Engineer: The target is a phage virion morphogenesis protein from Hyphomicrobiales, possibly just one domain of it.
Target sequence: MISIDLRLEGIESVDRALQKLDPIDGAALMTGIARMVQEQTRRRITSEKTAPSGAAWKPNREGTPILYKSGALARSIDYSVSGDTAIIGSGLIYAGVHQNGATIVPKKAKRLVFRLGNRTVFARKVTIPARPFIGLSSENAEDVIDQVGRYVRARIGGG
Starting minibinder: DIEFNDKEQDLVDRLLSAVMSGDGPSKSDLEELRRILERKGKPEDAVEIVSALAEGNAKLEDYDN

Modelled complex:
């Protein structure tokens, strides 16, 4: 599993500063944040093709589509919320290979063995480039902060 | 069993890397592999192998033990 953890801190301080008798529903707020980050991550995989740093993913040799079979990876992006913490990530066993990259070499045999339809083909190694998708870009973090601000304003503005 | 020299094996390794990466394979590499396989007298292998690579259909067999 590969994931990012988000923690919301200071809710009690905000409640006190606002002098509200009806405190902020931290669970609802955190769930909204988690859903936003899930969607940001899915968009990074399916359309943006950028790392959380903001850098475009490394193009392939001839500029062919990158991660064109990304639907399963994008759908695997899920979240869970517990208290003041949200975890957003993927339980897909190959997600870490795409996040970090890998060079796959034979362990015991001379060659890697691939099944292609009814045929067998051998490789000495395969190289999978890193395509980071887990994490927040600065734009992603700004969007989260904006959503939190809208939620708080709605509660003080007669929400 | 198909024998590839080092240059041909480099091509095969690149195409399998593209499939395992989830990337679109190079059309020129696919055409080159097709020509190589046909030249080796393996036109049926060329059709099956190249189409599987083009569709991203490759399975790494268990190589443990």
Where is the site?

Analyst: Mainly along the target's strands from L112 to I128 and its loop from N60 to K69. All structures and binding effects here are model predictions, not experimental findings. Each round mutates the template, the best binder so far.

Engineer: Does Q9→D with L16→M retain, exceed or fall short of the starting binding?

Analyst: It is predicted to retain it, so the template stays. In the first helix, D9 trades a hydrogen bond to target F122's backbone for a salt bridge with R111. M16 keeps leucine's contact with target F114 and adds V121 and A123, without net benefit for the pair.

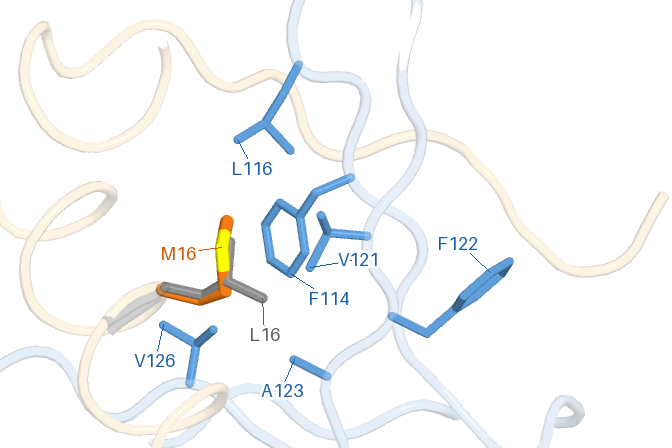
L16→M near target F114, V121 and A123, with the old side chain gray, the new one orange and target residues blue. In every panel, a dashed line is a polar contact in that particular model; the text counts only contacts that most of the models share.

Engineer: Tighter or looser after L16→Y and D23→K?

Analyst: Far looser in the prediction, with no reliable placement. Tyrosine may crowd target F114, while lysine puts a positive charge where the binder's loop residue D23 pairs with target R131.

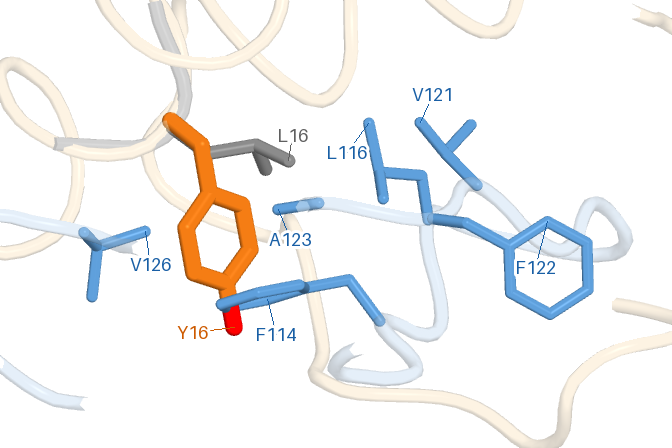
L16→Y overlaid on the template's pose, near target F114 and V121.

Engineer: Does binding survive D6→L and D13→N intact?

Analyst: No, predicted binding weakens sharply, and the pose is uncertain. In the first helix, D6 only grazes target R124, but D13 bonds to both its backbone and its charged side chain. Removing both acids probably leaves that arginine less well matched.

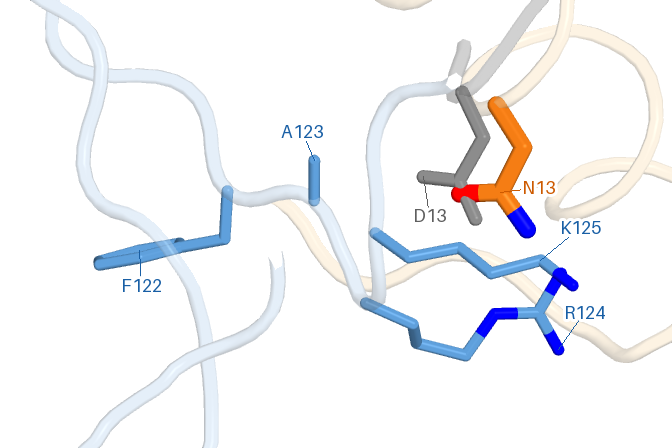
D13→N overlaid on the template's pose, near target A123 and R124.

Engineer: How does R14→A with N65→D compare with the template?

Analyst: It falls far short in the model, with no dependable pose. Binder R14 sits near the like-charged target R61, and the terminal N65 has no lasting contact, so the contacts don't explain the loss.

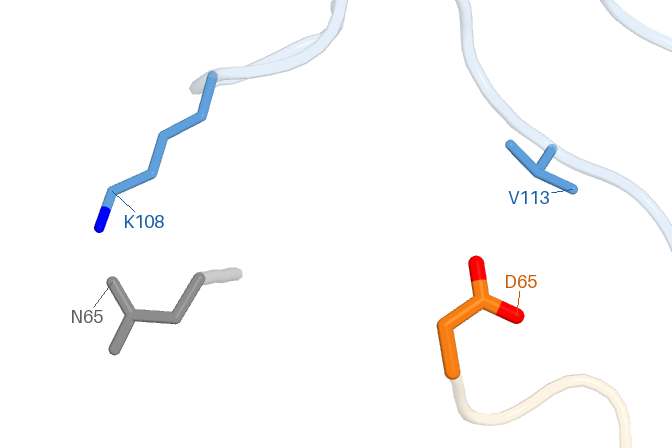
N65→D overlaid on the template's pose, near target K108 and V113.

Engineer: Tighter or looser with E44→Y and E48→Q?

Analyst: Much looser, as modelled, and the placement is unclear. In the third helix, E44 brushes target R119, while E48 lies against it and bonds to N118's backbone. Losing negative charge beside an arginine may be the cost.

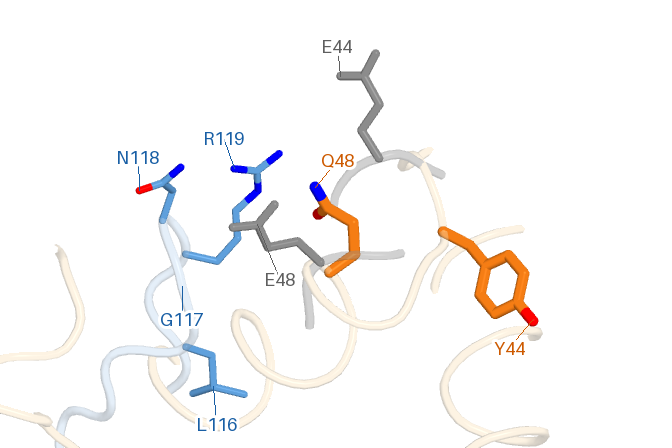
E44→Y and E48→Q overlaid on the template's pose, near target N118 and R119.

Engineer: Does binding survive S26→N and E55→Y?

Analyst: Yes, it is predicted to stay about level, and the template stands. Loop residue N26 still touches target E62 but loses serine's hydrogen bond. Position 55 holds target K69 through its backbone, which tyrosine can do equally well.

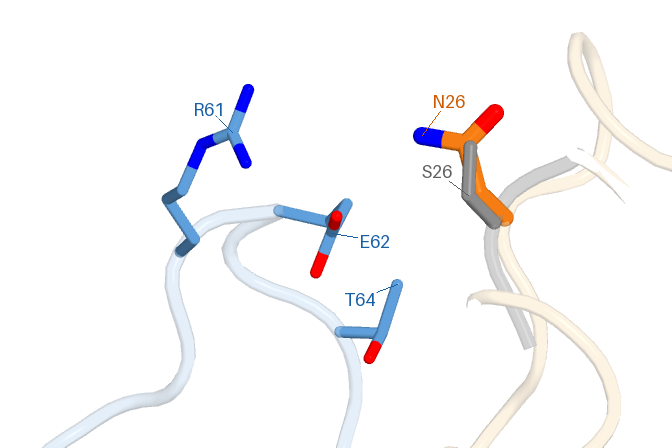
S26→N near target R61, E62 and T64.

Engineer: Does S21→E with K59→Y match the template?

Analyst: It falls short in the prediction. Where S21 skims the target, E21 lies against I128 and P129 and pairs with R131. Y59 keeps the backbone bond to target R115. But binder residues 22 to 24 lose hydrogen bonds to target P65, L67 and Y68, perhaps outweighing the new salt bridge.

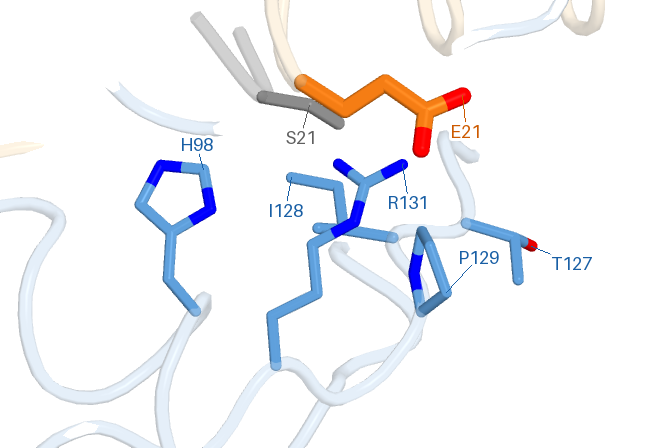
S21→E near target I128, P129 and R131.

Engineer: Tighter or looser after D23→Y and K59→D?

Analyst: Looser, the model says. Y23 spreads over target P59, N60, I66 and P129 and bonds to K58's backbone, but gives up the R131 salt bridge and L67 hydrogen bond. D59 still holds target R115's backbone. Broader contact may not replace aspartate's specific pairing.

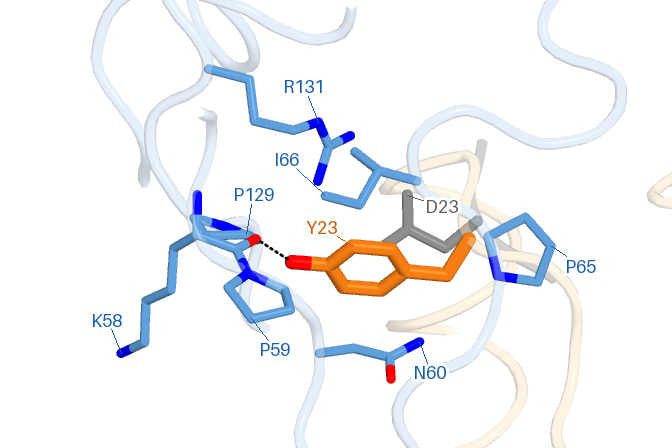
D23→Y near target N60, I66 and R131.

Engineer: Does binding come through L16→W and G22→I intact?

Analyst: No, it is computed to weaken greatly. W16 adds target L116, V121 and A123 to F114, and I22 reaches I66, L73, H98 and R131. Yet the binder's loop loses hydrogen bonds to target T64, P65 and L67, suggesting that the added bulk displaces it.

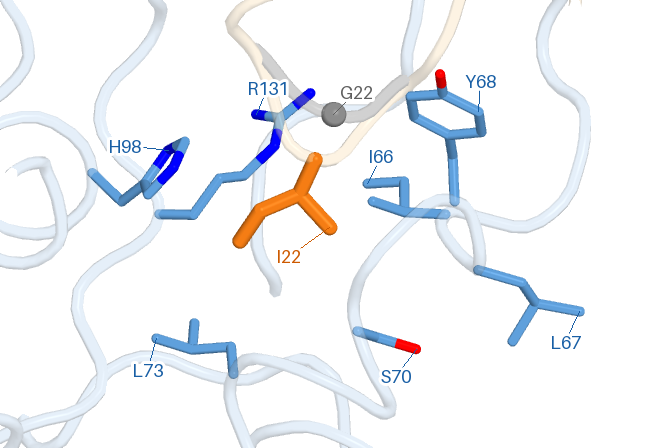
G22→I near target I66, L73 and H98.

Engineer: Where does L16→Q with L60→V stand against the template?

Analyst: Far short in predicted binding, without a trustworthy pose. Both leucines cover target F114, and L60, in the binder's tail, also meets L112. A polar glutamine and a shorter valine probably cover this oily patch poorly.

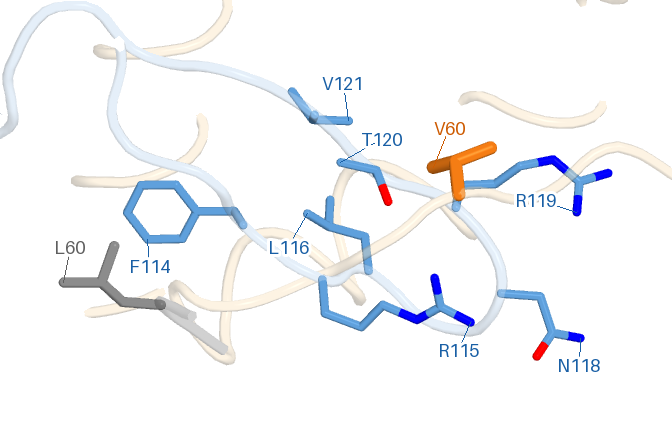
L60→V overlaid on the template's pose, near target F114 and L116.

Engineer: Tighter or looser with D23→L and D29→Y?

Analyst: Far looser, by prediction. L23 touches only target N60, losing I66, L67 and R131. In the second helix, Y29 removes a like charge near target E62 but finds no stable partner. The lost aspartate contacts at 23 are the likelier cause.

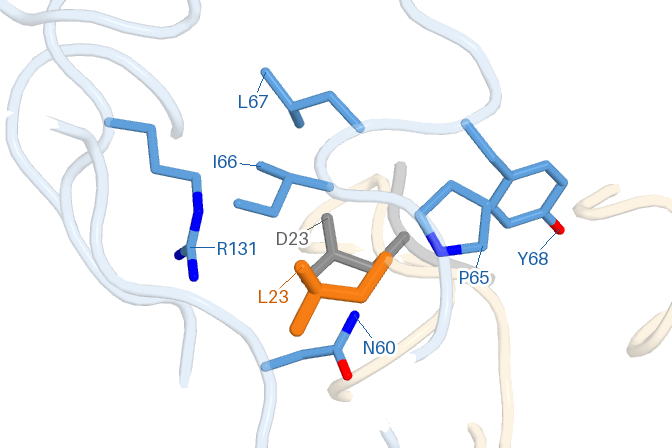
D23→L near target N60, L67 and R131.

Engineer: Does binding survive R14→Y and M20→P?

Analyst: No, modelled binding drops steeply and no pose is convincing. Binder R14 neighbors target R61, while M20 nestles against F114, V126 and I128. Proline lacks that reach and may also distort the first helix.

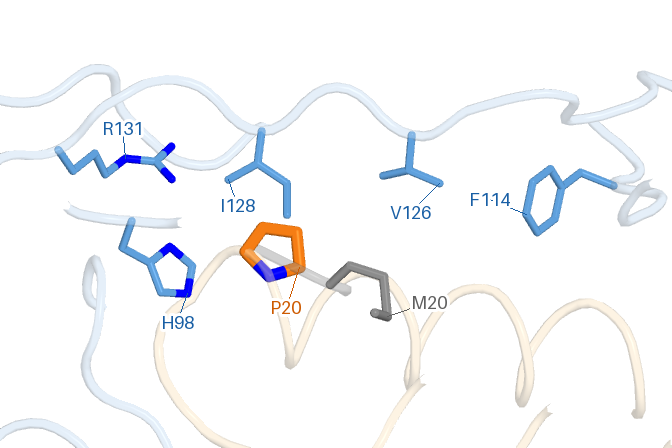
M20→P near target F114, V126 and I128.

Engineer: Does M20→E with S26→G exceed or fall short of the template?

Analyst: It is predicted to fall far short, with its placement unresolved. Glutamate brings charge to methionine's nonpolar site, which is probably costly. Glycine also removes the side chain that meets target E62.

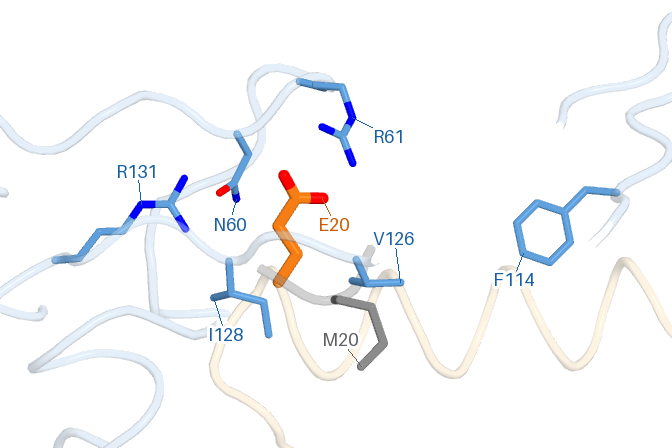
M20→E near target F114, V126 and I128.

Engineer: Tighter or looser after G24→K and D45→E?

Analyst: Tighter in the prediction, and this becomes the template. Loop residue K24 keeps glycine's backbone bonds to target T64 and P65 and lays its long side chain against P65 and Y68. In the third helix, E45 preserves the salt bridge with target R119. Adding contact while keeping existing bonds plausibly explains the gain.

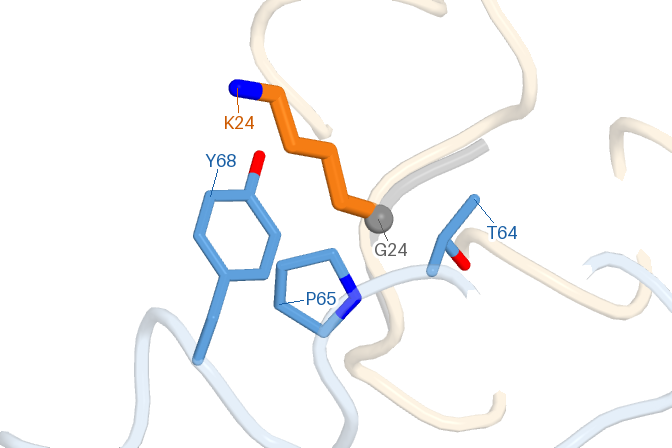
G24→K near target T64, P65 and Y68.

Engineer: Does that binding survive S21→W and K59→E?

Analyst: No, it weakens in the model. W21 turns serine's glancing contacts into packing on target V97, H98 and I128, and E59 keeps the backbone bond to R115. Binder G22 switches a hydrogen bond from target L67 to K69, hinting at a shifted loop.

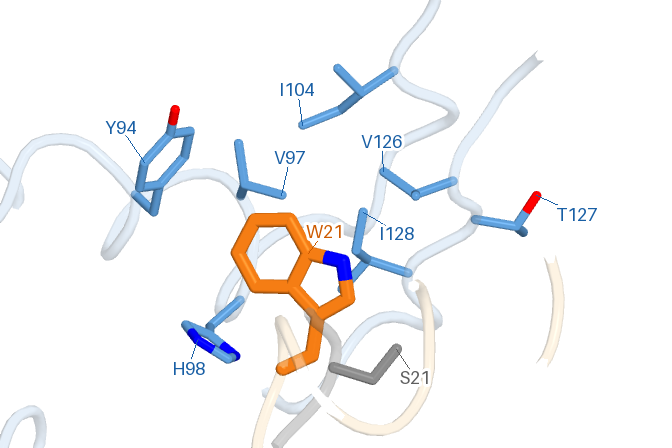
S21→W near target V97, H98 and I128.

Engineer: How does S26→A with L60→M measure up?

Analyst: It exceeds the template in predicted binding and replaces it. M60 keeps leucine's contacts with target L112 and F114 and extends to I104. A26 still touches target E62, and binder K27 gains a backbone bond to that residue. Fuller nonpolar packing, a better seated loop or both may contribute.

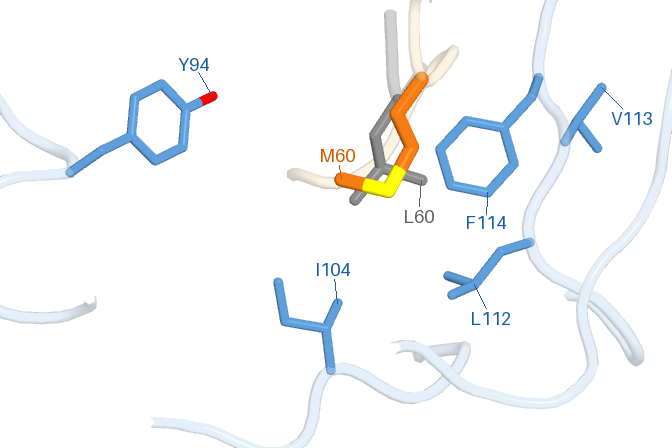
L60→M near target I104, L112 and F114.

Engineer: Tighter or looser with G22→D and D23→H?

Analyst: Looser, as computed. D22 keeps glycine's backbone bonds and adds contact with target L67 and K69. H23 loses the L67 bond and has only a hydrogen bond to R131 in place of the salt bridge. Moving the acid along the loop apparently fails to replace that pairing.

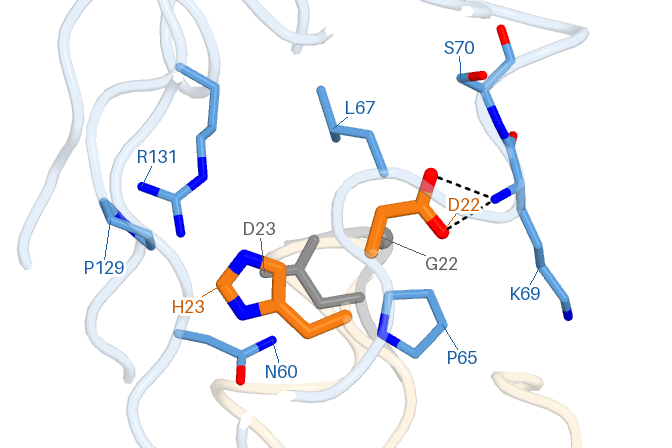
G22→D and D23→H near target L67, K69 and R131.

Engineer: Does binding stay intact through K24→G and G56→Q?

Analyst: No, it is predicted to weaken. G24 retains the backbone bonds but loses lysine's packing on target T64, P65 and Y68. Q56 presses on target Y68 and K69, which glycine hardly reaches. This fits a useful role for K24, though Q56 could contribute to the loss.

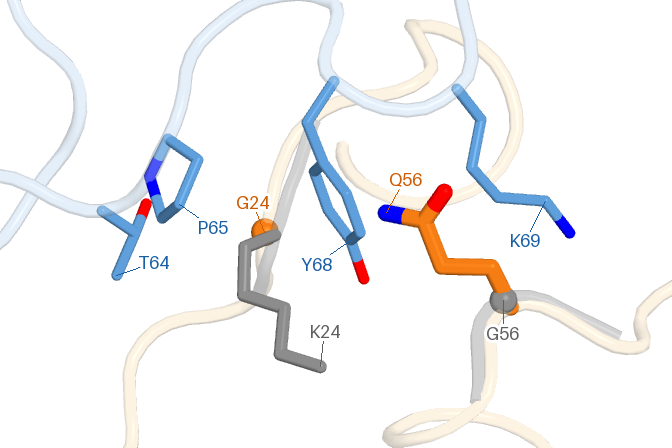
K24→G and G56→Q near target P65, Y68 and K69.

Engineer: Does S17→L with E61→M retain the template's binding?

Analyst: It falls short in the prediction. L17 gains target I128 but loses V126 and serine's hydrogen bond to T127's backbone. Binder M61 keeps its backbone bond to target V113 but loses the R115 salt bridge. Each sacrifices a polar link, so either could be responsible.

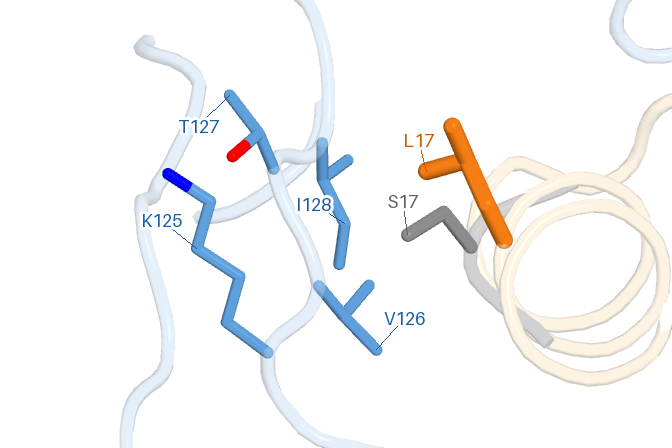
S17→L near target V126, T127 and I128.

Engineer: Which design is best overall?

Analyst: The one carrying G24→K, D45→E, S26→A and L60→M. It is predicted to bind far better than the start, with a confidently modelled interface.
Final sequence: DIEFNDKEQDLVDRLLSAVMSGDKPAKSDLEELRRILERKGKPEEAVEIVSALAEGNAKMEDYDN

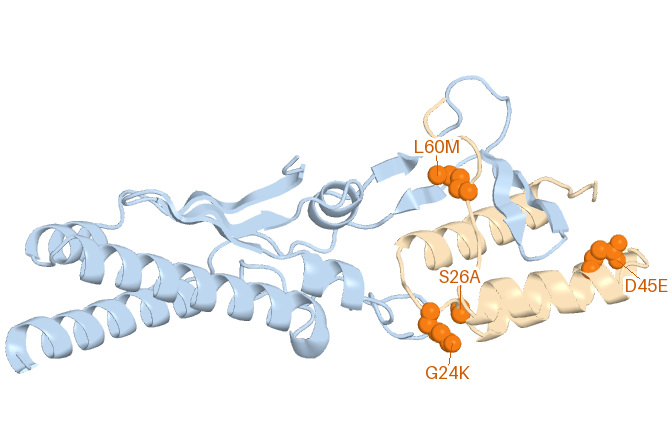
The final complex, with the target pale blue, the binder pale orange and side chains that differ from the start as orange spheres.

Engineer: What does this target want from a binder?

Analyst: Because mutations come in pairs, single positions are judged by inference. The predictions favor flexible, nonpolar side chains around target F114: leucine or methionine at binder position 16, and methionine at 20 and 60. Binder I49, A52 and L53 extend that cover to target V121 and L116.

They also favor acids facing the target's arginines: binder D10 and D13 for R124, D23 for R131, E45 and E48 for R119, and E61 for R115. Backbone hydrogen bonds fasten binder residues 22 to 24 to the target's loop, and 59 and 61 to its strand. The favored design has hydrogen-bonding serine at 17, small residues at 21 and 22, and lysine at 24 for packing, while 26 and 55 look tolerant.

The changes to avoid are aromatic or polar residues at 16, charge or proline at 20, bulk at 21 and 22, and loss of the acid at 23. Replacing K59 also appears only in weaker predictions, although its backbone bond persists. Extra contact looks most useful when the existing hydrogen bonds and salt bridges stay in place.